Engineer: What surface does this nanobody cover? The target is a bacterial BsuBI/PstI restriction endonuclease domain-containing protein.

Target sequence: MLLVPVSTESGLNIQLSPGKHSELIKQIIENFCPRFVPDGQVVYVGDTGSKWGYFDKAMMEDLNLHVDSHGKIPDVVVFDQTRRWLFLIEAVTSHGPVDSKRRIELEKIFKKSKVGLVYVTAFQTRAEMTRYLPEISWETEVWVAEAPSHLIHFDGARFLGPYEF

Starting nanobody: EVQLLESGGGEVQPGGSLRLSCAASGFTVSSYRMSWYRQAPGKQREWVSTIFGDGRTSYAESVKGRFTISRDNAKNTLYLQMSSLRAEDTAVYYCAKYDDDLNGGIKEVERYWGQGTLVTVKP

Computed backbone of the complex, before any changes:
């Protein structure tokens, strides 16, 4: 079986288990992160075939966070040290998006870090997104890998305005 | 075997400059992600700057444009050039080495710390 190679902006090379889940994680790290978290440090990458694909324990400890190996950590965690934002990203291929229950759960796990929390649900396609649309929590972001330069904000007037051409 | 020795701290007037050094032994500086952190009295340690193995650099917003991280492979030394210093830059500065390898293999990353060097910017 061919592993899924993932390269970060910093040049780290991570090998993930085969499958659609790992392929979506690859797109998150290689396409989402450079566009939306250009100064981001990859802190955690989940892997279906092992305990994890990558884990920056030192960064987690600096953020006063404890790792639970039983899967409570989202699929990808990236820390923007410049803005002090922690991106909590779920890669949806066979389990659900960041719904209201999950958002509350993630907040409880990560609020001790005292940094800003950004919740992202990632889908491969818009069609996949529509299957989960009723479950997606308010005050979260949605990223669709087939349109990598765009975000869908499940938020109110903060993002309302005319587009600049 | 990994050792990190910071130096170059001291007292400086506002607007002044200092260059911090972190002499490394037990590993090759250019092969690993390395960072500077600082800790002001009574505060949590905060990230200042990172240089990656490939040479790419990143900075905290509070120091961007004033501090420059660099390294000298011949001396196996990490540097932080600080300019336009302000009172809020007063802190003990630490260098850190991460044990993540650019070519993979390590799945869990831990960090080694230096002892720190004190920078005091007079009010």
């Amino acid at each position: 079986m061919l592993l899924v190679p993932v390269s970060t902006e910093s040049g780290l090379n991570i090998q993930l288990s085969p499958g659609k889940h790992s392929e979506l994680i690859k797109q998150i790290i290689e396409n989402f992160c450079p566009r939306f978290v250009p100064d981001g440090q990859v802190v955690y990458v989940g892997d279906t075939g092992s305990k994890w694909g990558y884990f920056d324990k030192a960064m987690m400890e600096d953020l006063n966070l404890h790792v639970d190996s039983h899967g409570k950590i989202p699929d990808v965690v990236v820390f923007d040290q410049t803005r002090r934002w922690l991106f909590l990203i779920e890669a949806v291929t066979s389990h659900g998006p960041v719904d209201s229950k999950r958002r509350i759960e993630l907040e409880k796990i990560f609020k001790k870090s005292k940094v800003g929390l950004v919740y992202v649900t990632a889908f491969q396609t818009r069609a996949e997104m529509t299957r989960y649309l009723p479950e997606i929590s308010w005050e979260t972001e949605v990223w669709v890998a087939e349109a990598p330069s765009h975000l869908i904000h499940f938020d109110g007037a903060r993002f309302l305005g005319p587009y600049e051409f | 075997e990994v050792q990190l020795l910071e130096s170059g701290g001291g007292e400086v007037q506002p607007g002044g400059s200092l260059r911090l050094s972190c002499a490394a032994s037990g590993f090759t500086v250019s092969s690993y992600r390395m960072s500077w952190y600082r800790q002001a009295p009574g505060k949590q340690r905060e990230w200042v700057s990172t240089i990656f193995g490939d040479g790419r650099t990143s900075y905290a917003e509070s120091v961007k444009g004033r501090f420059t991280i660099s390294r000298d492979n011949a001396k196996n030394t990490l540097y932080l050039q600080m300019s336009s210093l302000r009172a809020e830059d007063t802190a003990v500065y630490y260098c850190a080495k991460y044990d993540d390898d650019l070519n993979g293999g390590i799945k869990e990353v831990e960090r080694y710390w230096g002892q720190g060097t004190l920078v005091t910017v007079k009010p």

Analyst: The site spans strands, loops and a helical stretch, mixing charged, polar and aromatic side chains. All structures and binding effects here are computed, not measured. Numbering is sequential along each chain, with no antibody scheme.

Engineer: What is the expected effect of D54N, in the binder's CDR2?

Analyst: It should greatly enhance binding, and it carries forward. The starting design has no reliable placement, whereas N54 hydrogen-bonds to the backbone of target E9 and S10 and rests against S10 and G11. Removing a negative charge near E9 probably helps.

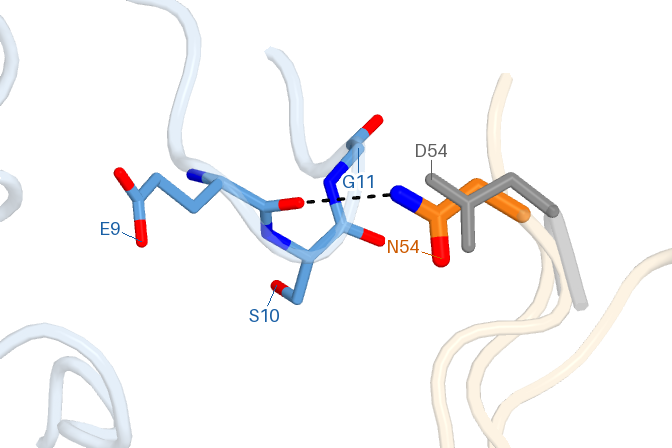
D54N, with the old side chain gray, the new one orange, and target E9, S10 and G11 blue. Dashes in these pictures mark polar contacts in a single prediction; the text follows the consensus of the predictions, so the two can differ.

Engineer: Is the binder improved by F52I/L102Q, in CDR2 and CDR3?

Analyst: It appears not; predicted binding worsens sharply. F52 lies against target S10 and Q41, but isoleucine reaches only S10. L102 touches target G11 and bonds through its backbone to N13, while glutamine merely grazes that strand. Binder N54 also loses its hydrogen bonds. Either mutation could be responsible.

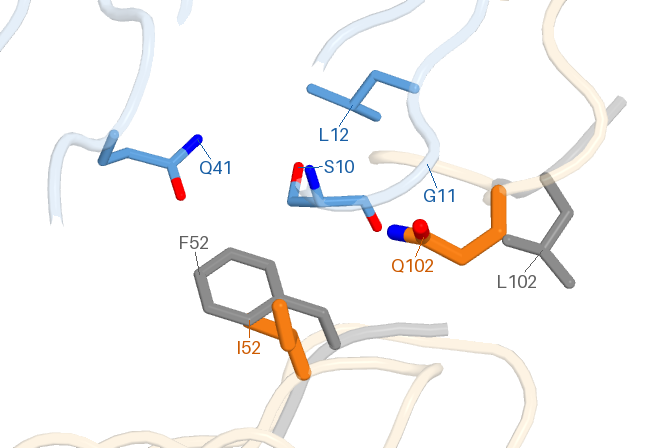
F52I/L102Q with target S10, G11, L12 and Q41.

Engineer: Is the N54Q variant predicted to be the better binder?

Analyst: No, far worse. Glutamine keeps the backbone bonds but loses contact with target G11, and binder R56 loses its bond to target P38. The longer amide may fit this loop poorly.

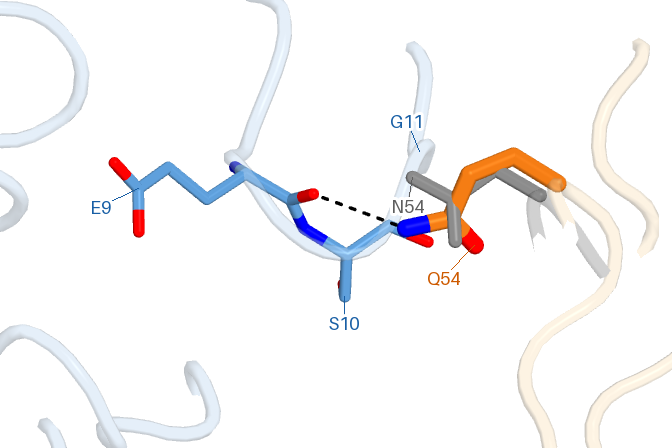
N54Q beside target E9, S10 and G11.

Engineer: Would S58N/D100E, in CDR2 and CDR3, bind differently from the best design so far?

Analyst: Yes, more strongly in the prediction, so both stay. S58 has no stable partner, while N58 hydrogen-bonds to target Q81 and the D39 backbone. E100 preserves aspartate's contacts with target L12 and Y54, though near the like charge of D56. Binder L102 loses contact with target G11, and binder K107 with target S50. Neither mutation can be credited alone.

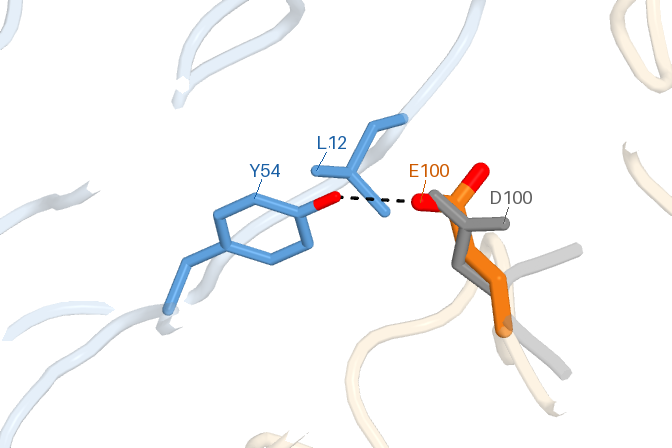
D100E with target L12 and Y54.

Engineer: Should R33D/N54Q, in CDR1 and CDR2, be considered a downgrade?

Analyst: Yes, a large predicted downgrade, with no dependable pose. R33 forms a salt bridge with target D56, which aspartate would probably repel. However, N54Q is unfavorable by itself, so the blame is uncertain.

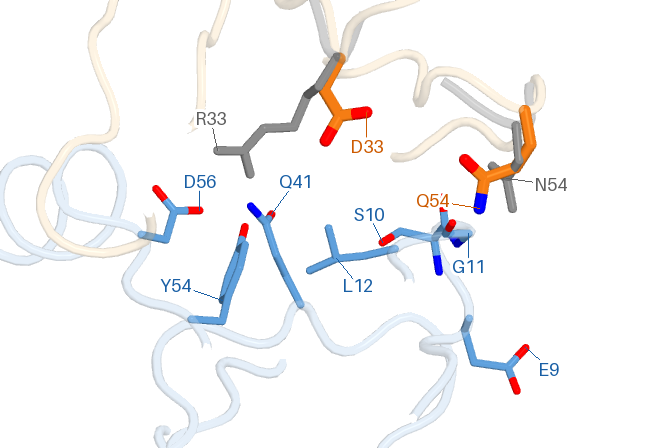
R33D/N54Q laid onto the earlier pose, near target E9, S10, G11 and D56.

Engineer: What should R33N do to binding?

Analyst: It is expected to diminish it greatly. The binder sits differently, with N33 touching target G11 and bonding to its backbone. That neutral contact apparently cannot replace the bridge to target D56.

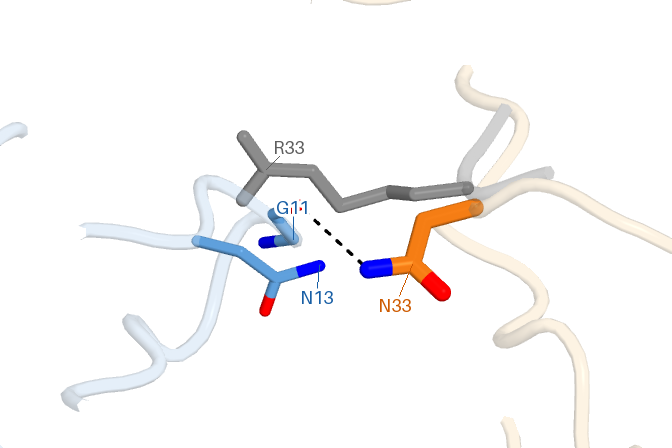
R33N near target G11 and N13, with the old binder laid onto the new pose.

Engineer: Does L102G/E110K, in CDR3, improve the binder?

Analyst: It appears not; predicted binding is about the same, and neither is kept. Glycine retains the backbone pairing with target N13 and adds another bond to it. K110 gives up glutamate's packing and salt bridge with target K57. Both changes may be minor, or they may cancel.

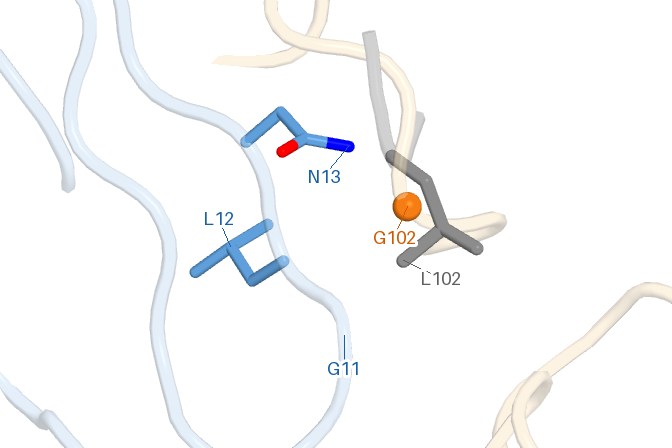
L102G beside target G11, L12 and N13.

Engineer: Is R33M/R111H predicted to bind better?

Analyst: No, far worse, and it has no convincing placement. Beforehand, R33 pairs with target D56, while R111, in CDR3, touches target A58 and bridges to E61 and D62. Losing positive charge opposite these acids is a likely cause.

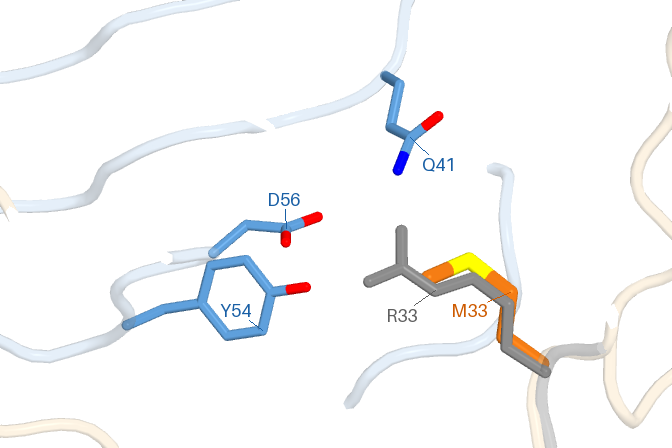
R33M laid onto the earlier pose, with target Q41, Y54 and D56.

Engineer: Would N58T/Y98R change how the binder holds the target?

Analyst: Yes, modelled binding is much weaker, with no settled pose. Threonine may fall short of N58's partners, target D39 and Q81. In CDR3, arginine replaces a ring resting on target A58 with a flexible, charged chain. This step cannot separate the effects.

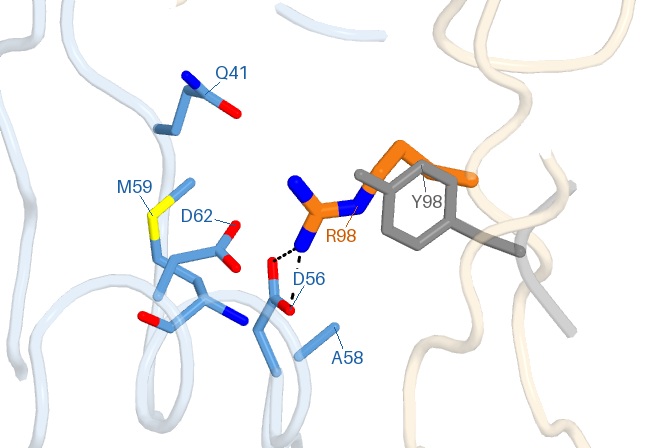
Y98R with target Q41, D56, A58, M59 and D62.

Engineer: Is N54D a downgrade from the best design so far?

Analyst: Yes, a severe one by prediction. N54's contacts with target E9, S10 and G11 give way to an uncertain pose. Aspartate matches asparagine's size, but its charged side chain cannot donate hydrogen bonds, which plausibly matters here.

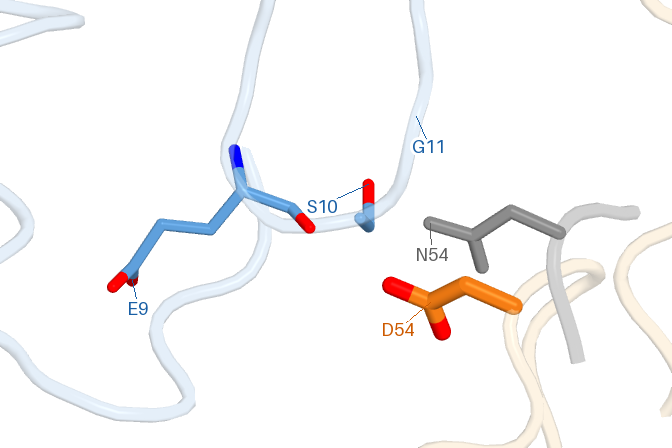
N54D beside target E9, S10 and G11.

Engineer: What is the expected effect of V109I, in CDR3?

Analyst: It should enhance binding, and it carries forward. Both residues sit against target Y54 and D56 and pair backbone to backbone with F55, K57 and A58. Elsewhere, binder E100 gains packing against target Y54, and binder L102 regains target G11. The extra carbon may settle the loop more snugly.

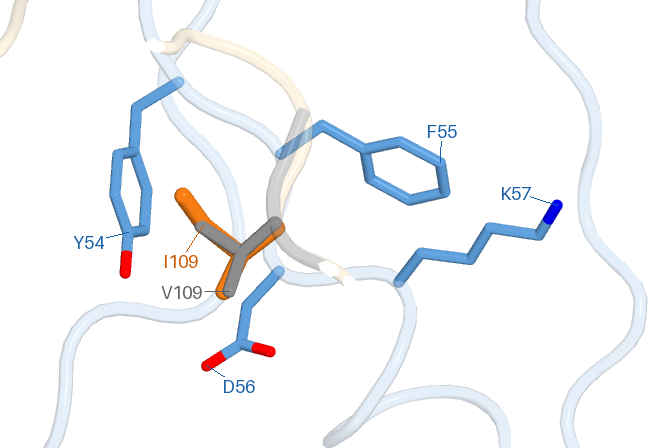
V109I with target Y54, F55, D56 and K57.

Engineer: Is the binder improved by Y98K/I109L?

Analyst: It appears not; computed binding falls steeply, and no trustworthy pose remains. Lysine removes the ring against target A58, while leucine moves the side-chain branch beside target Y54 and D56. Either might unsettle CDR3.

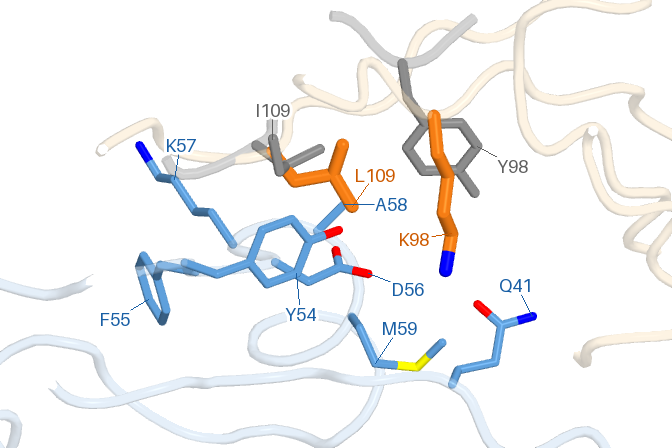
Y98K/I109L with target Y54, F55, D56, K57 and A58.

Engineer: Is L102V predicted to be the better binder?

Analyst: No, worse. Valine still touches target G11, but the backbone bonds to target N13 disappear, as does binder E100's packing against target Y54. Branching next to the backbone may hinder the pairing that leucine and glycine both allow.

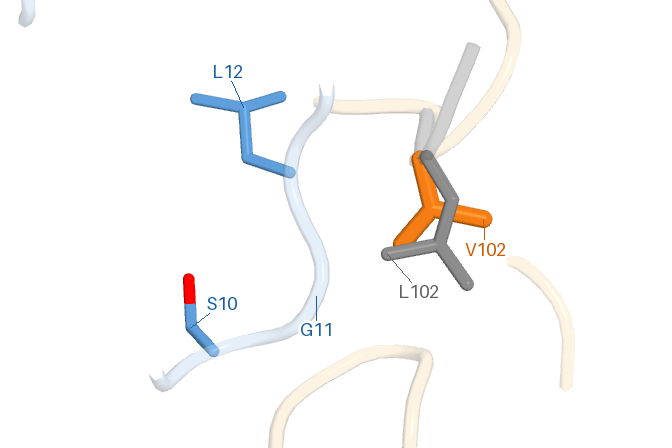
L102V beside target S10, G11 and L12.

Engineer: Would R33L bind any differently?

Analyst: Yes, far more weakly in the prediction, without a reliable pose. Leucine offers nonpolar bulk but no salt bridge to target D56. Every replacement tried here removes the positive charge, suggesting that it matters.

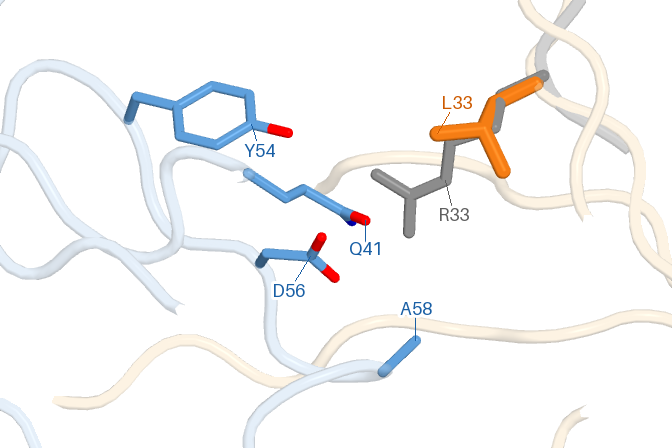
R33L laid onto the earlier pose, with target Q41, Y54, D56 and A58.

Engineer: Should I109Y count as a downgrade?

Analyst: Yes, a large predicted one. Isoleucine's packing and backbone bonds vanish, leaving tyrosine just brushing target A58. Binder E108 also loses target W52 and its salt bridge with K57. The ring is probably too bulky to let the backbones meet.

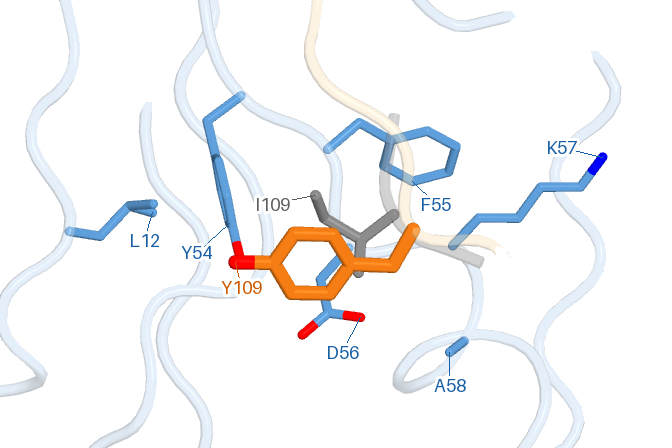
I109Y with target L12 and Y54 through A58.

Engineer: What is expected of R56P, in CDR2?

Analyst: It should diminish binding. R56 forms a salt bridge with target E9 and bonds to the P38 backbone; proline makes no lasting contact. Binder N54 also loses its packing and its bond to target E9, so proline may distort the loop too.

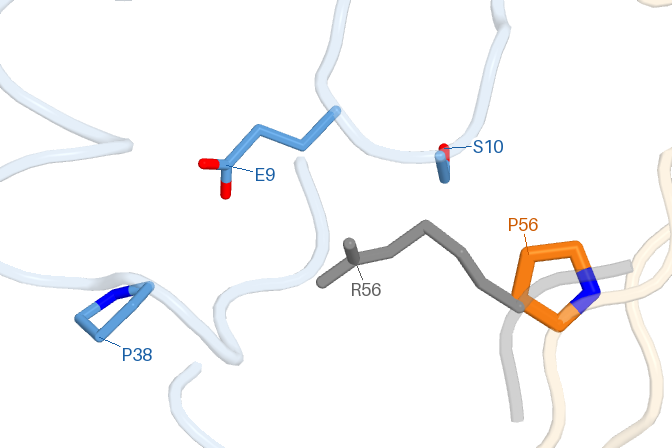
R56P with target E9, S10 and P38.

Engineer: Which design comes out best overall?

Analyst: The D54N/S58N/D100E/V109I variant, predicted to bind far better than the start, with a confidently modelled interface.

Its sequence: EVQLLESGGGEVQPGGSLRLSCAASGFTVSSYRMSWYRQAPGKQREWVSTIFGNGRTNYAESVKGRFTISRDNAKNTLYLQMSSLRAEDTAVYYCAKYDEDLNGGIKEIERYWGQGTLVTVKP

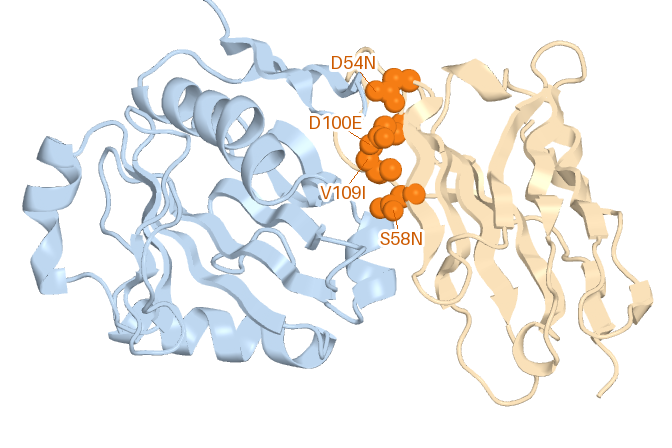
The final complex, target pale blue and binder pale orange, with the D54N/S58N/D100E/V109I side chains as orange spheres.

Engineer: So what does this target want from a binder?

Analyst: The predictions favor arginines at binder positions 33 and 56, facing target D56 and E9, and a short neutral amide at binder 54, against the backbone of target E9 and S10. In CDR3, they favor side chains that permit backbone pairing: isoleucine at 109, beside target F55 to A58, and leucine or perhaps glycine at 102, beside target N13.

Support for binder F52, N58, Y98, E100 and R111 is less direct, since they change only in paired mutations, and N58's bonds do not persist in the final model. The predictions disfavor removing the charge at binder 33, an acid or longer amide at 54, proline at 56, valine at 102 and a bulky ring at 109.